Mutations in a nanobody designed against a bacterial DUF5615 protein

The target is a bacterial protein containing a DUF5615 domain. The site addressed here combines helical surface with neighbouring loops, and the binder is a nanobody (VHH), numbered sequentially along its chain rather than by an antibody scheme. All structures are predicted, and every outcome is computed from their interfaces, not measured.

Target sequence: MKLLLDQNLSHKLIAILESEYPGSRHVRDLQLSRADDDTVWDFAAKNGFAIVSKDADFLNRSLLKWHPPKVIQLCLGNCTTSRIREVLLKERDAIDDFFSRPEESVLILE

Starting nanobody sequence: EVQLVESGGGLVQAGGSLRLSCVASGITLGDGFLAWYRQPPGNERDWVATIYDKYINYADSVKGRFTVSRDNAKNTLYLQMNSLEPEDTATYYCWDFAHEIWGQGTLVTVSS

Here is the predicted structure of the unmutated complex.
């Protein structure tokens, strides 16, 4: 499964996550940082991404519209890029289970 | 065969205009994620413009002078370049995200 990282996450995470989440992209590296949430949502759905975000905008959209795309909501507070990497790697099994379940549209990681 | 073919490059004086075309064959561009890049002589490839559905974004250096568009009936991506400056001299490439393919490039030379 490949991840689309929202603008509030460091684009440097992509290099760190390459081995575990190959094909993952950041909205900045795709020049989508100025795109509205509908465009990012549609892009993620059509290109097989799950959206990773720290704020509630995509969480709220997931509750209204459902997947695809699936959303990973980070609820980590004020944290470093290294902490975000640690959580995404530590929770790999939970993320894999989440992706396999059609009845779940959002995963909250704390 | 899937390919992108750019055309419309050439020599133009500063302040002039050119329209580049990128024709796709073997795929349909549709409302897909497409971009223009350019590579100045001796430099790395730089992003110029992106179009996805109705979303359009430009590099700051070309904003207001360049316009990206597409014609789905002709399966063609366009770049209208106005008010050209010598710094716009580069080989221009189109790129299709979904198929991860580049065109061969078309050279634009802007003389002072």
């Amino acid at each position: 499964m490949k991840l689309l990282l929202d603008q509030n996450l460091s684009h440097k995470l992509i290099a760190i996550l390459e081995s575990e989440y190959p094909g993952s992209r950041h909205v900045r590296d795709l020049q989508l940082s100025r795109a509205d949430d509908d465009t990012v949502w549609d892009f993620a759905a059509k290109n097989g991404f799950a959206i990773v975000s720290k704020d509630a905008d995509f969480l709220n959209r997931s509750l209204l519209k459902w997947h695809p795309p699936k959303v990973i909501q980070l609820c980590l507070g004020n944290c470093t890029t290294s902490r975000i990497r640690e959580v995404l790697l530590k929770e790999r099994d939970a993320i894999d289970d989440f992706f396999s379940r059609p009845e779940e549209s959002v995963l909250i990681l704390e | 065969e899937v390919q992108l073919v750019e055309s419309g490059g050439g020599l133009v004086q500063a302040g002039g205009s050119l329209r580049l075309s990128c024709v796709a064959s073997g795929i349909t561009l549709g409302d897909g994620f497409l971009a223009w890049y350019r590579q100045p002589p001796g430099n790395e490839r730089d992003w110029v413009a992106t179009i996805y559905d109705k979303y359009i974004n430009y590099a700051d250096s070309v904003k207001g002078r360049f316009t990206v568009s597409r014609d789905n009936a002709k399966n063609t991506l366009y770049l209208q370049m106005n008010s050209l400056e010598p710094e716009d001299t580069a080989t221009y490439y189109c790129w299709d995200f979904a198929h991860e393919i580049w065109g061969q490039g078309t050279l634009v030379t802007v003389s002072s």

The target's helices contribute Leu30, Thr39, Asp42, Phe43, Lys46 and Asn47 to the site, while its loops supply Arg25, Gln31, Leu32, Arg34, Ala35 and Phe49. The starting nanobody meets this surface with Phe33 in CDR1, Tyr52, Tyr55 and Asn57 in CDR2, and Phe97 in CDR3. In its framework, Trp47 rests against target Gln31, and Asp60 forms a salt bridge with target Arg34, which also lies near the binder's like-charged Lys63.

Mutations always refer to the nanobody. Each candidate is made from, and compared with, the running best, which is initially the starting design.

1. F33N scores far below the starting design. The binder's Phe33 lies against target Leu30, Leu32 and Phe43, a hydrophobic patch, and with asparagine in its place no reliable complex is predicted. A small polar amide is probably a poor cover for these nonpolar side chains.

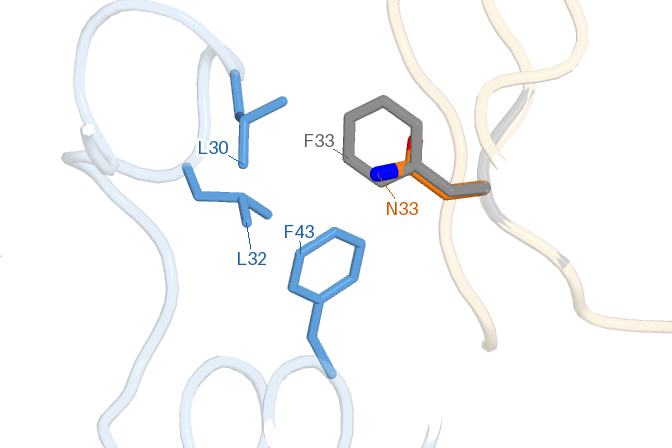
F33N laid onto the earlier design's pose, with the old side chain in gray, the new one in orange and target Leu30, Leu32 and Phe43 in blue. The close-ups each come from a single predicted structure, whose polar contacts are dashed; some don't hold up in repeat predictions, and the text doesn't count them.

2. With Y55L, the candidate falls far below the running best. Tyr55 in CDR2 hydrogen-bonds to the backbone of target Gln31 and touches Leu32, Ala35 and Thr39. The leucine variant cannot be placed with confidence, which suggests that hydrophobic character alone does not replace tyrosine's flat ring and hydroxyl.

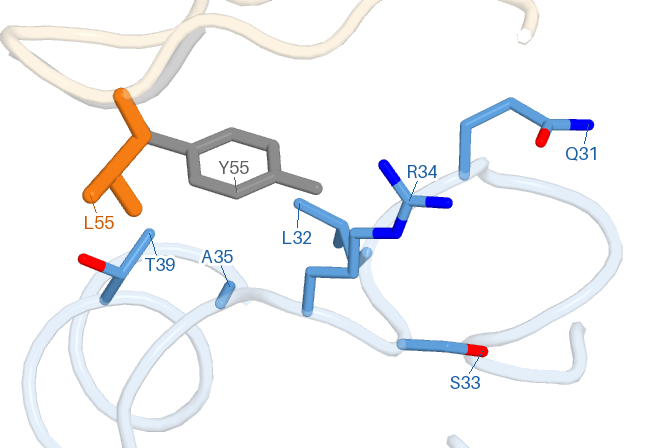
Y55L laid onto the earlier design's pose, near target Gln31, Leu32, Arg34, Ala35 and Thr39.

3. F97Y scores below the running best. Phe97 in CDR3 nestles among target Leu30, Phe43, Asn47 and Phe49, whereas tyrosine keeps Leu30 and Phe43 but loses Asn47 and Phe49. The added hydroxyl gains no hydrogen bond to the target and may push the ring out of its seat.

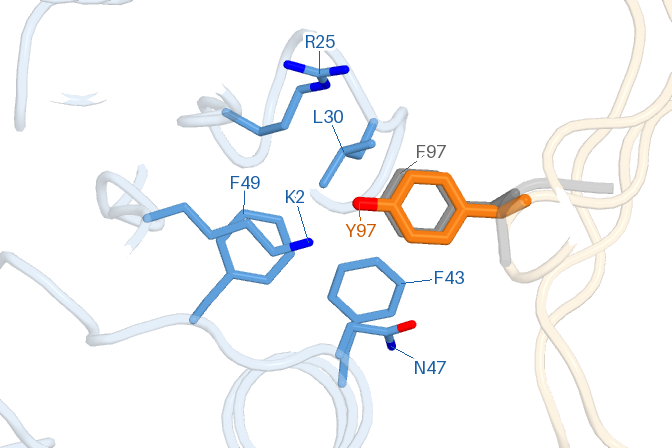
F97Y with target Leu30, Phe43, Asn47 and Phe49.

4. T50M and Y58F, both in CDR2, together score above the running best. Thr50 only grazes target Gln31, while the longer methionine settles against it. Tyr58 has a marginal contact with target Arg34, and Phe58 makes no consistent contact. Elsewhere, the binder's Phe33 loses touch with target Leu32. Fuller packing at position 50 is a plausible source of the gain, but the mutations are not tested separately. Both are carried forward.

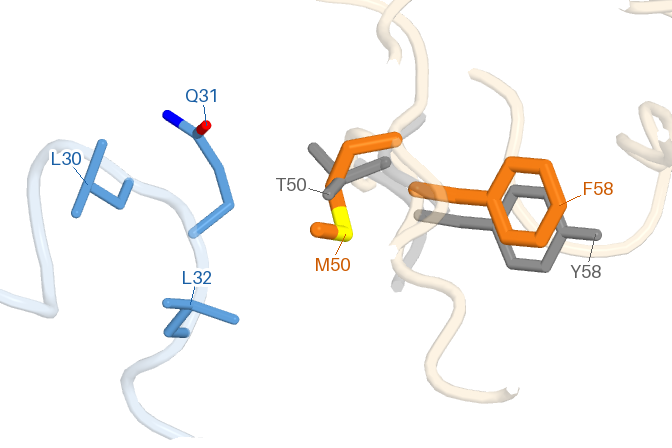
T50M and Y58F, shown with target Leu30, Gln31 and Leu32.

5. F33S leaves the candidate far below the new running best. The binder's Phe33 still covers target Leu30 and Phe43, and exchanging it for serine yields no dependable binding pose. As with asparagine, the likely cause is the loss of a broad ring from a hydrophobic surface.

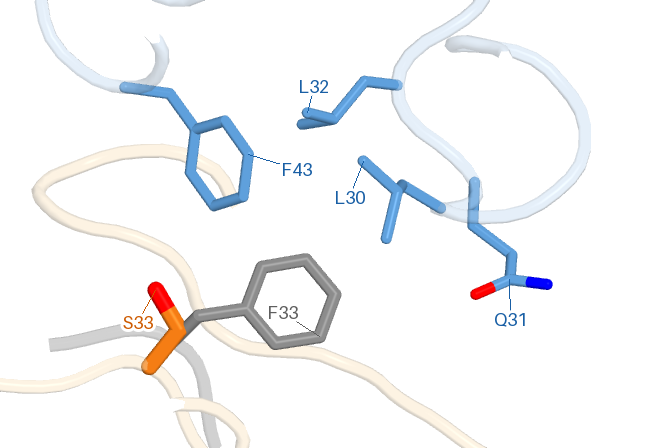
F33S laid onto the earlier design's pose, beside target Leu30, Leu32 and Phe43.

6. The combination of Y55E and F97Y scores far below the running best. In the parent, Tyr55 bonds to the backbone of target Gln31 and lies along Leu32, Arg34, Ala35 and Thr39, while Phe97 meets target Leu30, Phe43, Asn47 and Phe49. The variant's placement is uncertain. F97Y was already unfavorable in the starting design, but this candidate cannot apportion the loss between the mutations.

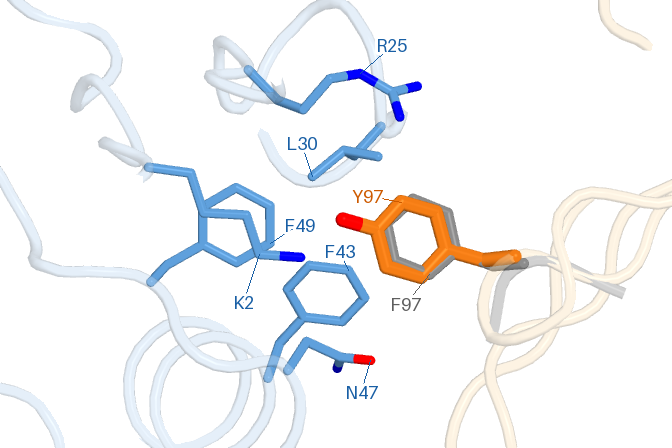
The F97Y mutation of this candidate, with target Leu30, Phe43, Asn47 and Phe49.

7. For Y52D, the score lies far below that of the running best. The binder's Tyr52 leans on target Thr39 and Phe43 and hydrogen-bonds to Asp42. With aspartate, no convincing complex emerges. The mutation removes the ring and would bring a negative charge toward target Asp42, and either effect could contribute.

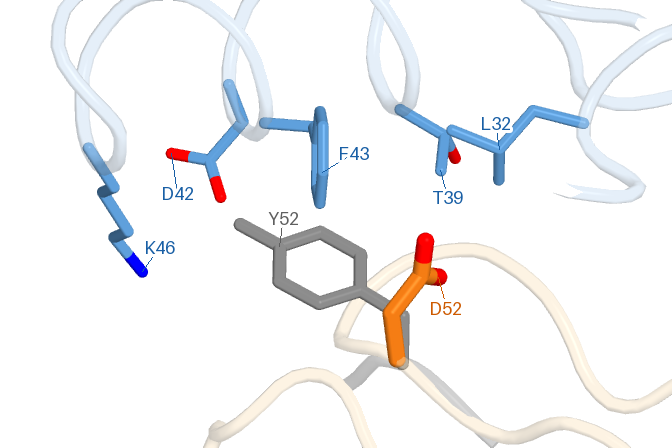
Y52D laid onto the earlier design's pose, near target Thr39, Asp42 and Phe43.

8. Y55N also scores far below the running best, and its pose is unreliable. Asparagine can donate a hydrogen bond, but it is probably too short to reach the backbone of target Gln31 as tyrosine does. It also offers little surface to Leu32, Arg34, Ala35 and Thr39.

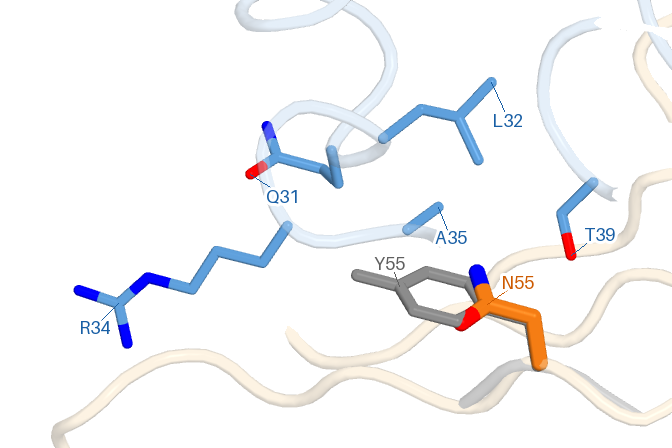
Y55N with target Gln31, Leu32, Arg34, Ala35 and Thr39.

9. Y52F lifts the score above the running best and is carried forward. Removing the hydroxyl gives up the hydrogen bond to target Asp42, but the ring stays on Thr39 and Phe43 and now also presses against Asp42 and Lys46. The binder's Asp53 comes close to target Asp42, a like-charge pairing that does not cancel the gain. Broader packing on this helical surface appears to be worth more than the hydrogen bond.

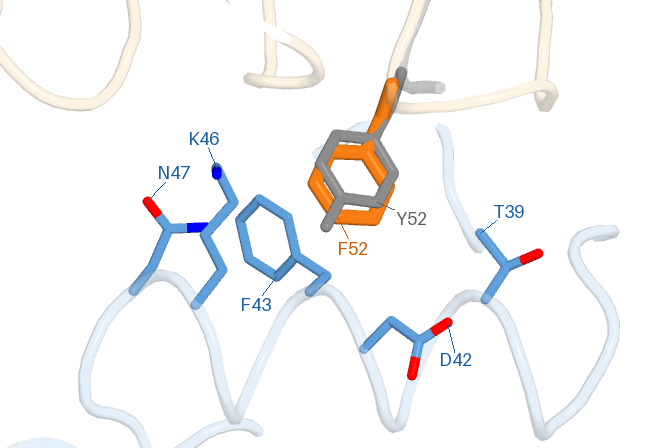
Y52F with target Thr39, Asp42, Phe43 and Lys46.

10. Together, F52M and Y55F score far below the running best. In the parent, Phe52 spans target Thr39, Asp42, Phe43 and Lys46. Tyr55 packs along target Leu32, Arg34, Ala35 and Thr39, now without its hydrogen bond to Gln31. The variant has no trustworthy pose. Losing the ring at position 52, the hydroxyl at position 55, or both could be responsible.

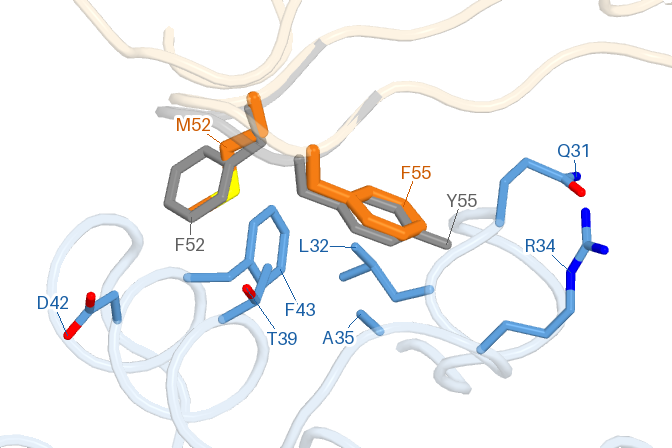
F52M and Y55F with target Leu32, Arg34, Ala35, Thr39, Asp42 and Phe43.

11. On its own, Y55E scores far below the running best. Glutamate might seem a suitable partner for the nearby target Arg34, yet the prediction finds no secure placement. A flexible, charged side chain presumably cannot reproduce tyrosine's packing across target Leu32, Arg34, Ala35 and Thr39.

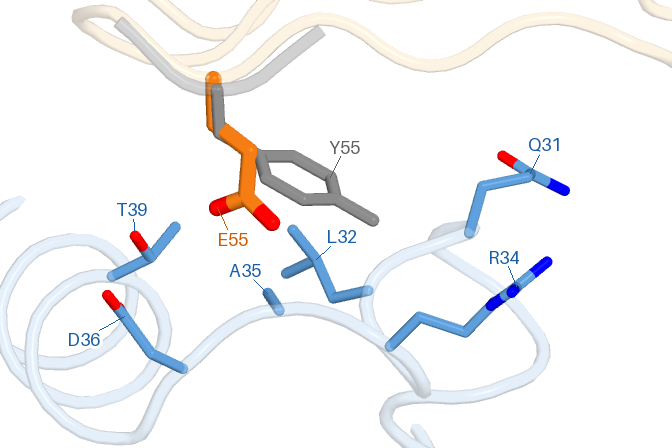
Y55E laid onto the earlier design's pose, near target Leu32, Arg34, Ala35, Asp36 and Thr39.

12. Y55L, now made in the design carrying Phe52, comes in far below the running best, again without a credible pose. Here the parent's Tyr55 packs against target Leu32, Arg34, Ala35 and Thr39 without bonding to Gln31. The loss of that bond therefore cannot be the whole explanation, and the ring's shape and reach probably matter.

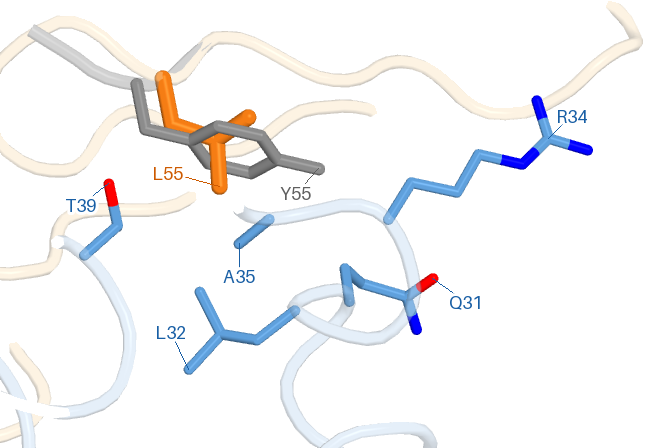
Y55L with target Leu32, Arg34, Ala35 and Thr39.

13. With F52T, the score drops far below the running best, and the nanobody's position becomes uncertain. Threonine is short and branches near the backbone, so it is unlikely to bridge target Thr39, Asp42, Phe43 and Lys46 as phenylalanine does.

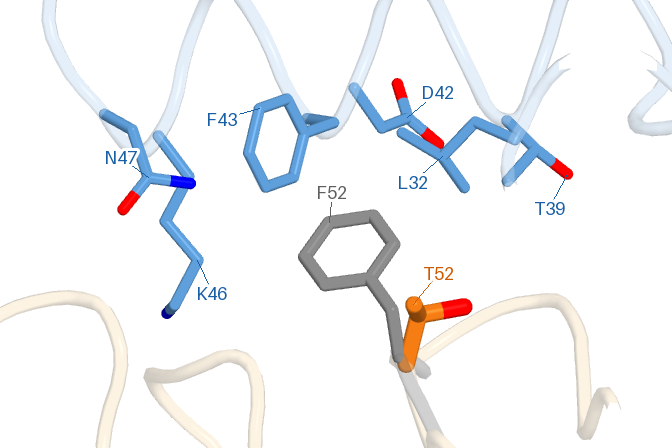
F52T laid onto the earlier design's pose, beside target Thr39, Asp42, Phe43 and Lys46.

14. F97M scores far below the running best. The parent's Phe97 touches target Arg25, Leu30, Phe43, Asn47 and Phe49. Methionine holds on to Phe43, Asn47 and Phe49 but loses Arg25 and Leu30. Tyrosine gave up a different part of the same site, so phenylalanine's particular shape seems to fit it better than either replacement.

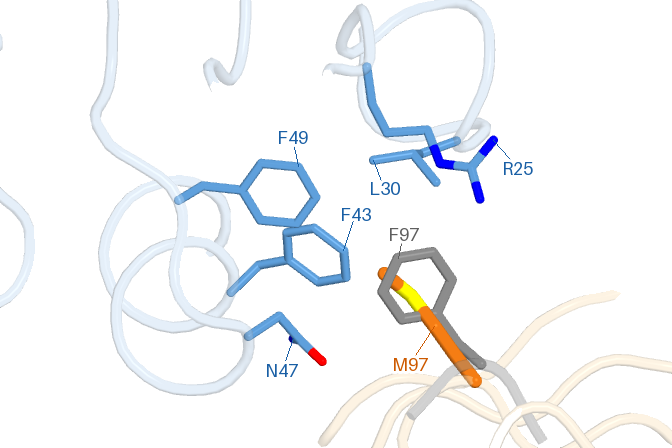
F97M with target Arg25, Leu30, Phe43, Asn47 and Phe49.

15. The F52P candidate scores far below the running best and has no well-defined pose. Proline's compact ring is unlikely to extend over target Thr39, Asp42, Phe43 and Lys46. Its constrained backbone may also distort CDR2.

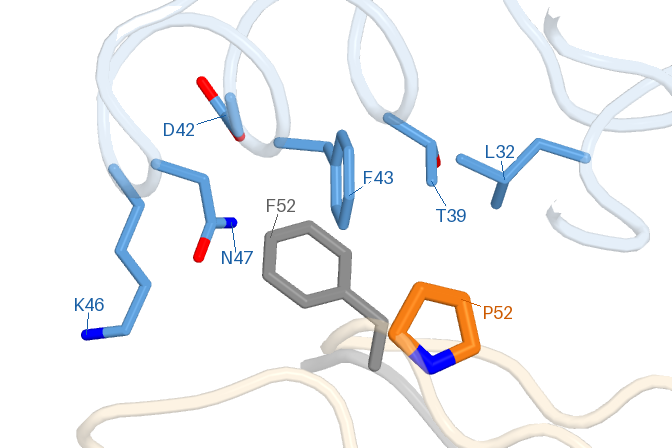
F52P laid onto the earlier design's pose, near target Thr39, Asp42, Phe43 and Lys46.

16. G32T with Y55D puts the candidate far below the running best. The binder's Gly32 in CDR1 just brushes target Lys46, while its Tyr55 covers target Leu32, Arg34, Ala35 and Thr39. No reliable arrangement is found for the variant. Other replacements of Tyr55 make aspartate the likelier cause, but the effect of G32T is not isolated.

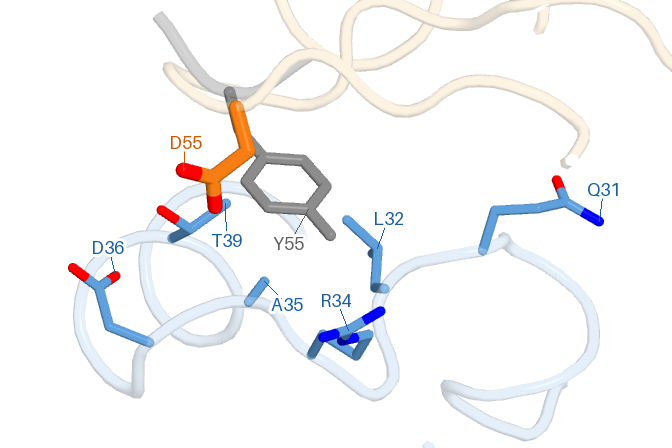
The Y55D mutation laid onto the earlier design's pose, near target Leu32, Arg34, Ala35, Asp36 and Thr39.

17. Y55S scores far below the running best, leaving the binding mode unresolved. Serine retains a hydroxyl but lacks the ring that lies against target Leu32, Arg34, Ala35 and Thr39. This is consistent with a need for a large aromatic side chain.

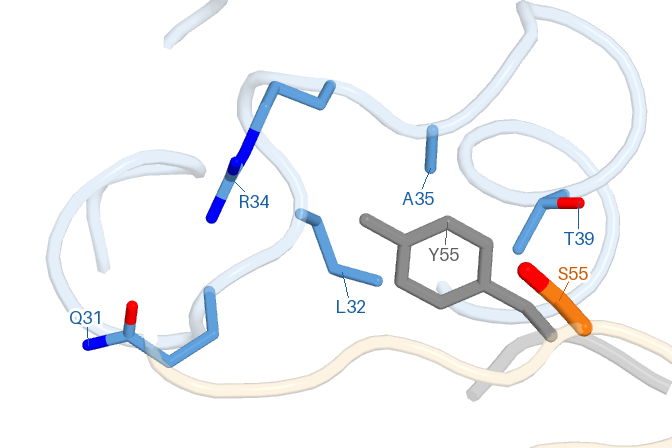
Y55S with target Leu32, Arg34, Ala35 and Thr39.

18. F33Y scores above the running best and is kept. Like phenylalanine, the binder's Tyr33 rests on target Leu30 and Phe43, and its hydroxyl adds a hydrogen bond to the Leu30 backbone. The gain probably comes from adding a polar anchor while preserving the ring. The same substitution at position 97 found no such partner.

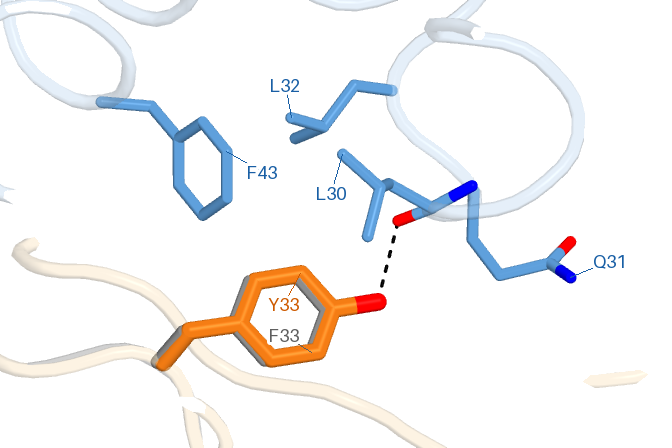
F33Y with target Leu30, Gln31, Leu32 and Phe43.

The best design overall is candidate 18, which carries F33Y, T50M, Y52F and Y58F. It scores far above the starting design, and its interface is predicted with confidence.

Final nanobody sequence: EVQLVESGGGLVQAGGSLRLSCVASGITLGDGYLAWYRQPPGNERDWVAMIFDKYINFADSVKGRFTVSRDNAKNTLYLQMNSLEPEDTATYYCWDFAHEIWGQGTLVTVSS

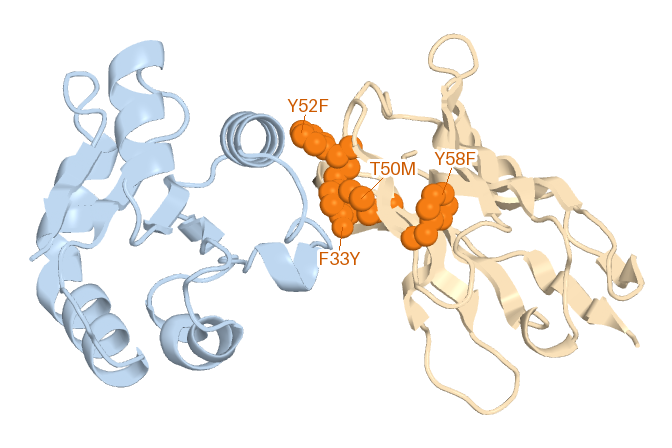
The whole final complex, with the target in pale blue, the binder in pale orange and the side chains that differ from the start as orange spheres.

For this target, the predictions favor aromatic side chains at binder positions 33, 52, 55 and 97. Those at 33, 52 and 97 converge on target Phe43, while that at 55 covers the loop around target Leu32, Arg34 and Ala35. Tyrosine is preferred at 33, where its hydroxyl reaches the backbone of target Leu30. Phenylalanine is preferred at 52 and 97, where it packs more broadly than tyrosine. Position 55 favors keeping tyrosine, although the need for its hydroxyl is unresolved because phenylalanine is tested there only alongside F52M.

Around target Gln31, the favored design packs Trp47 and Met50 and makes a backbone hydrogen bond through Asn57. The benefit of Met50 is seen only together with Phe58, and Trp47 and Asn57 are never varied. The predictions argue against small, charged or aliphatic replacements for the aromatic residues, and against adding a hydroxyl where it costs packing.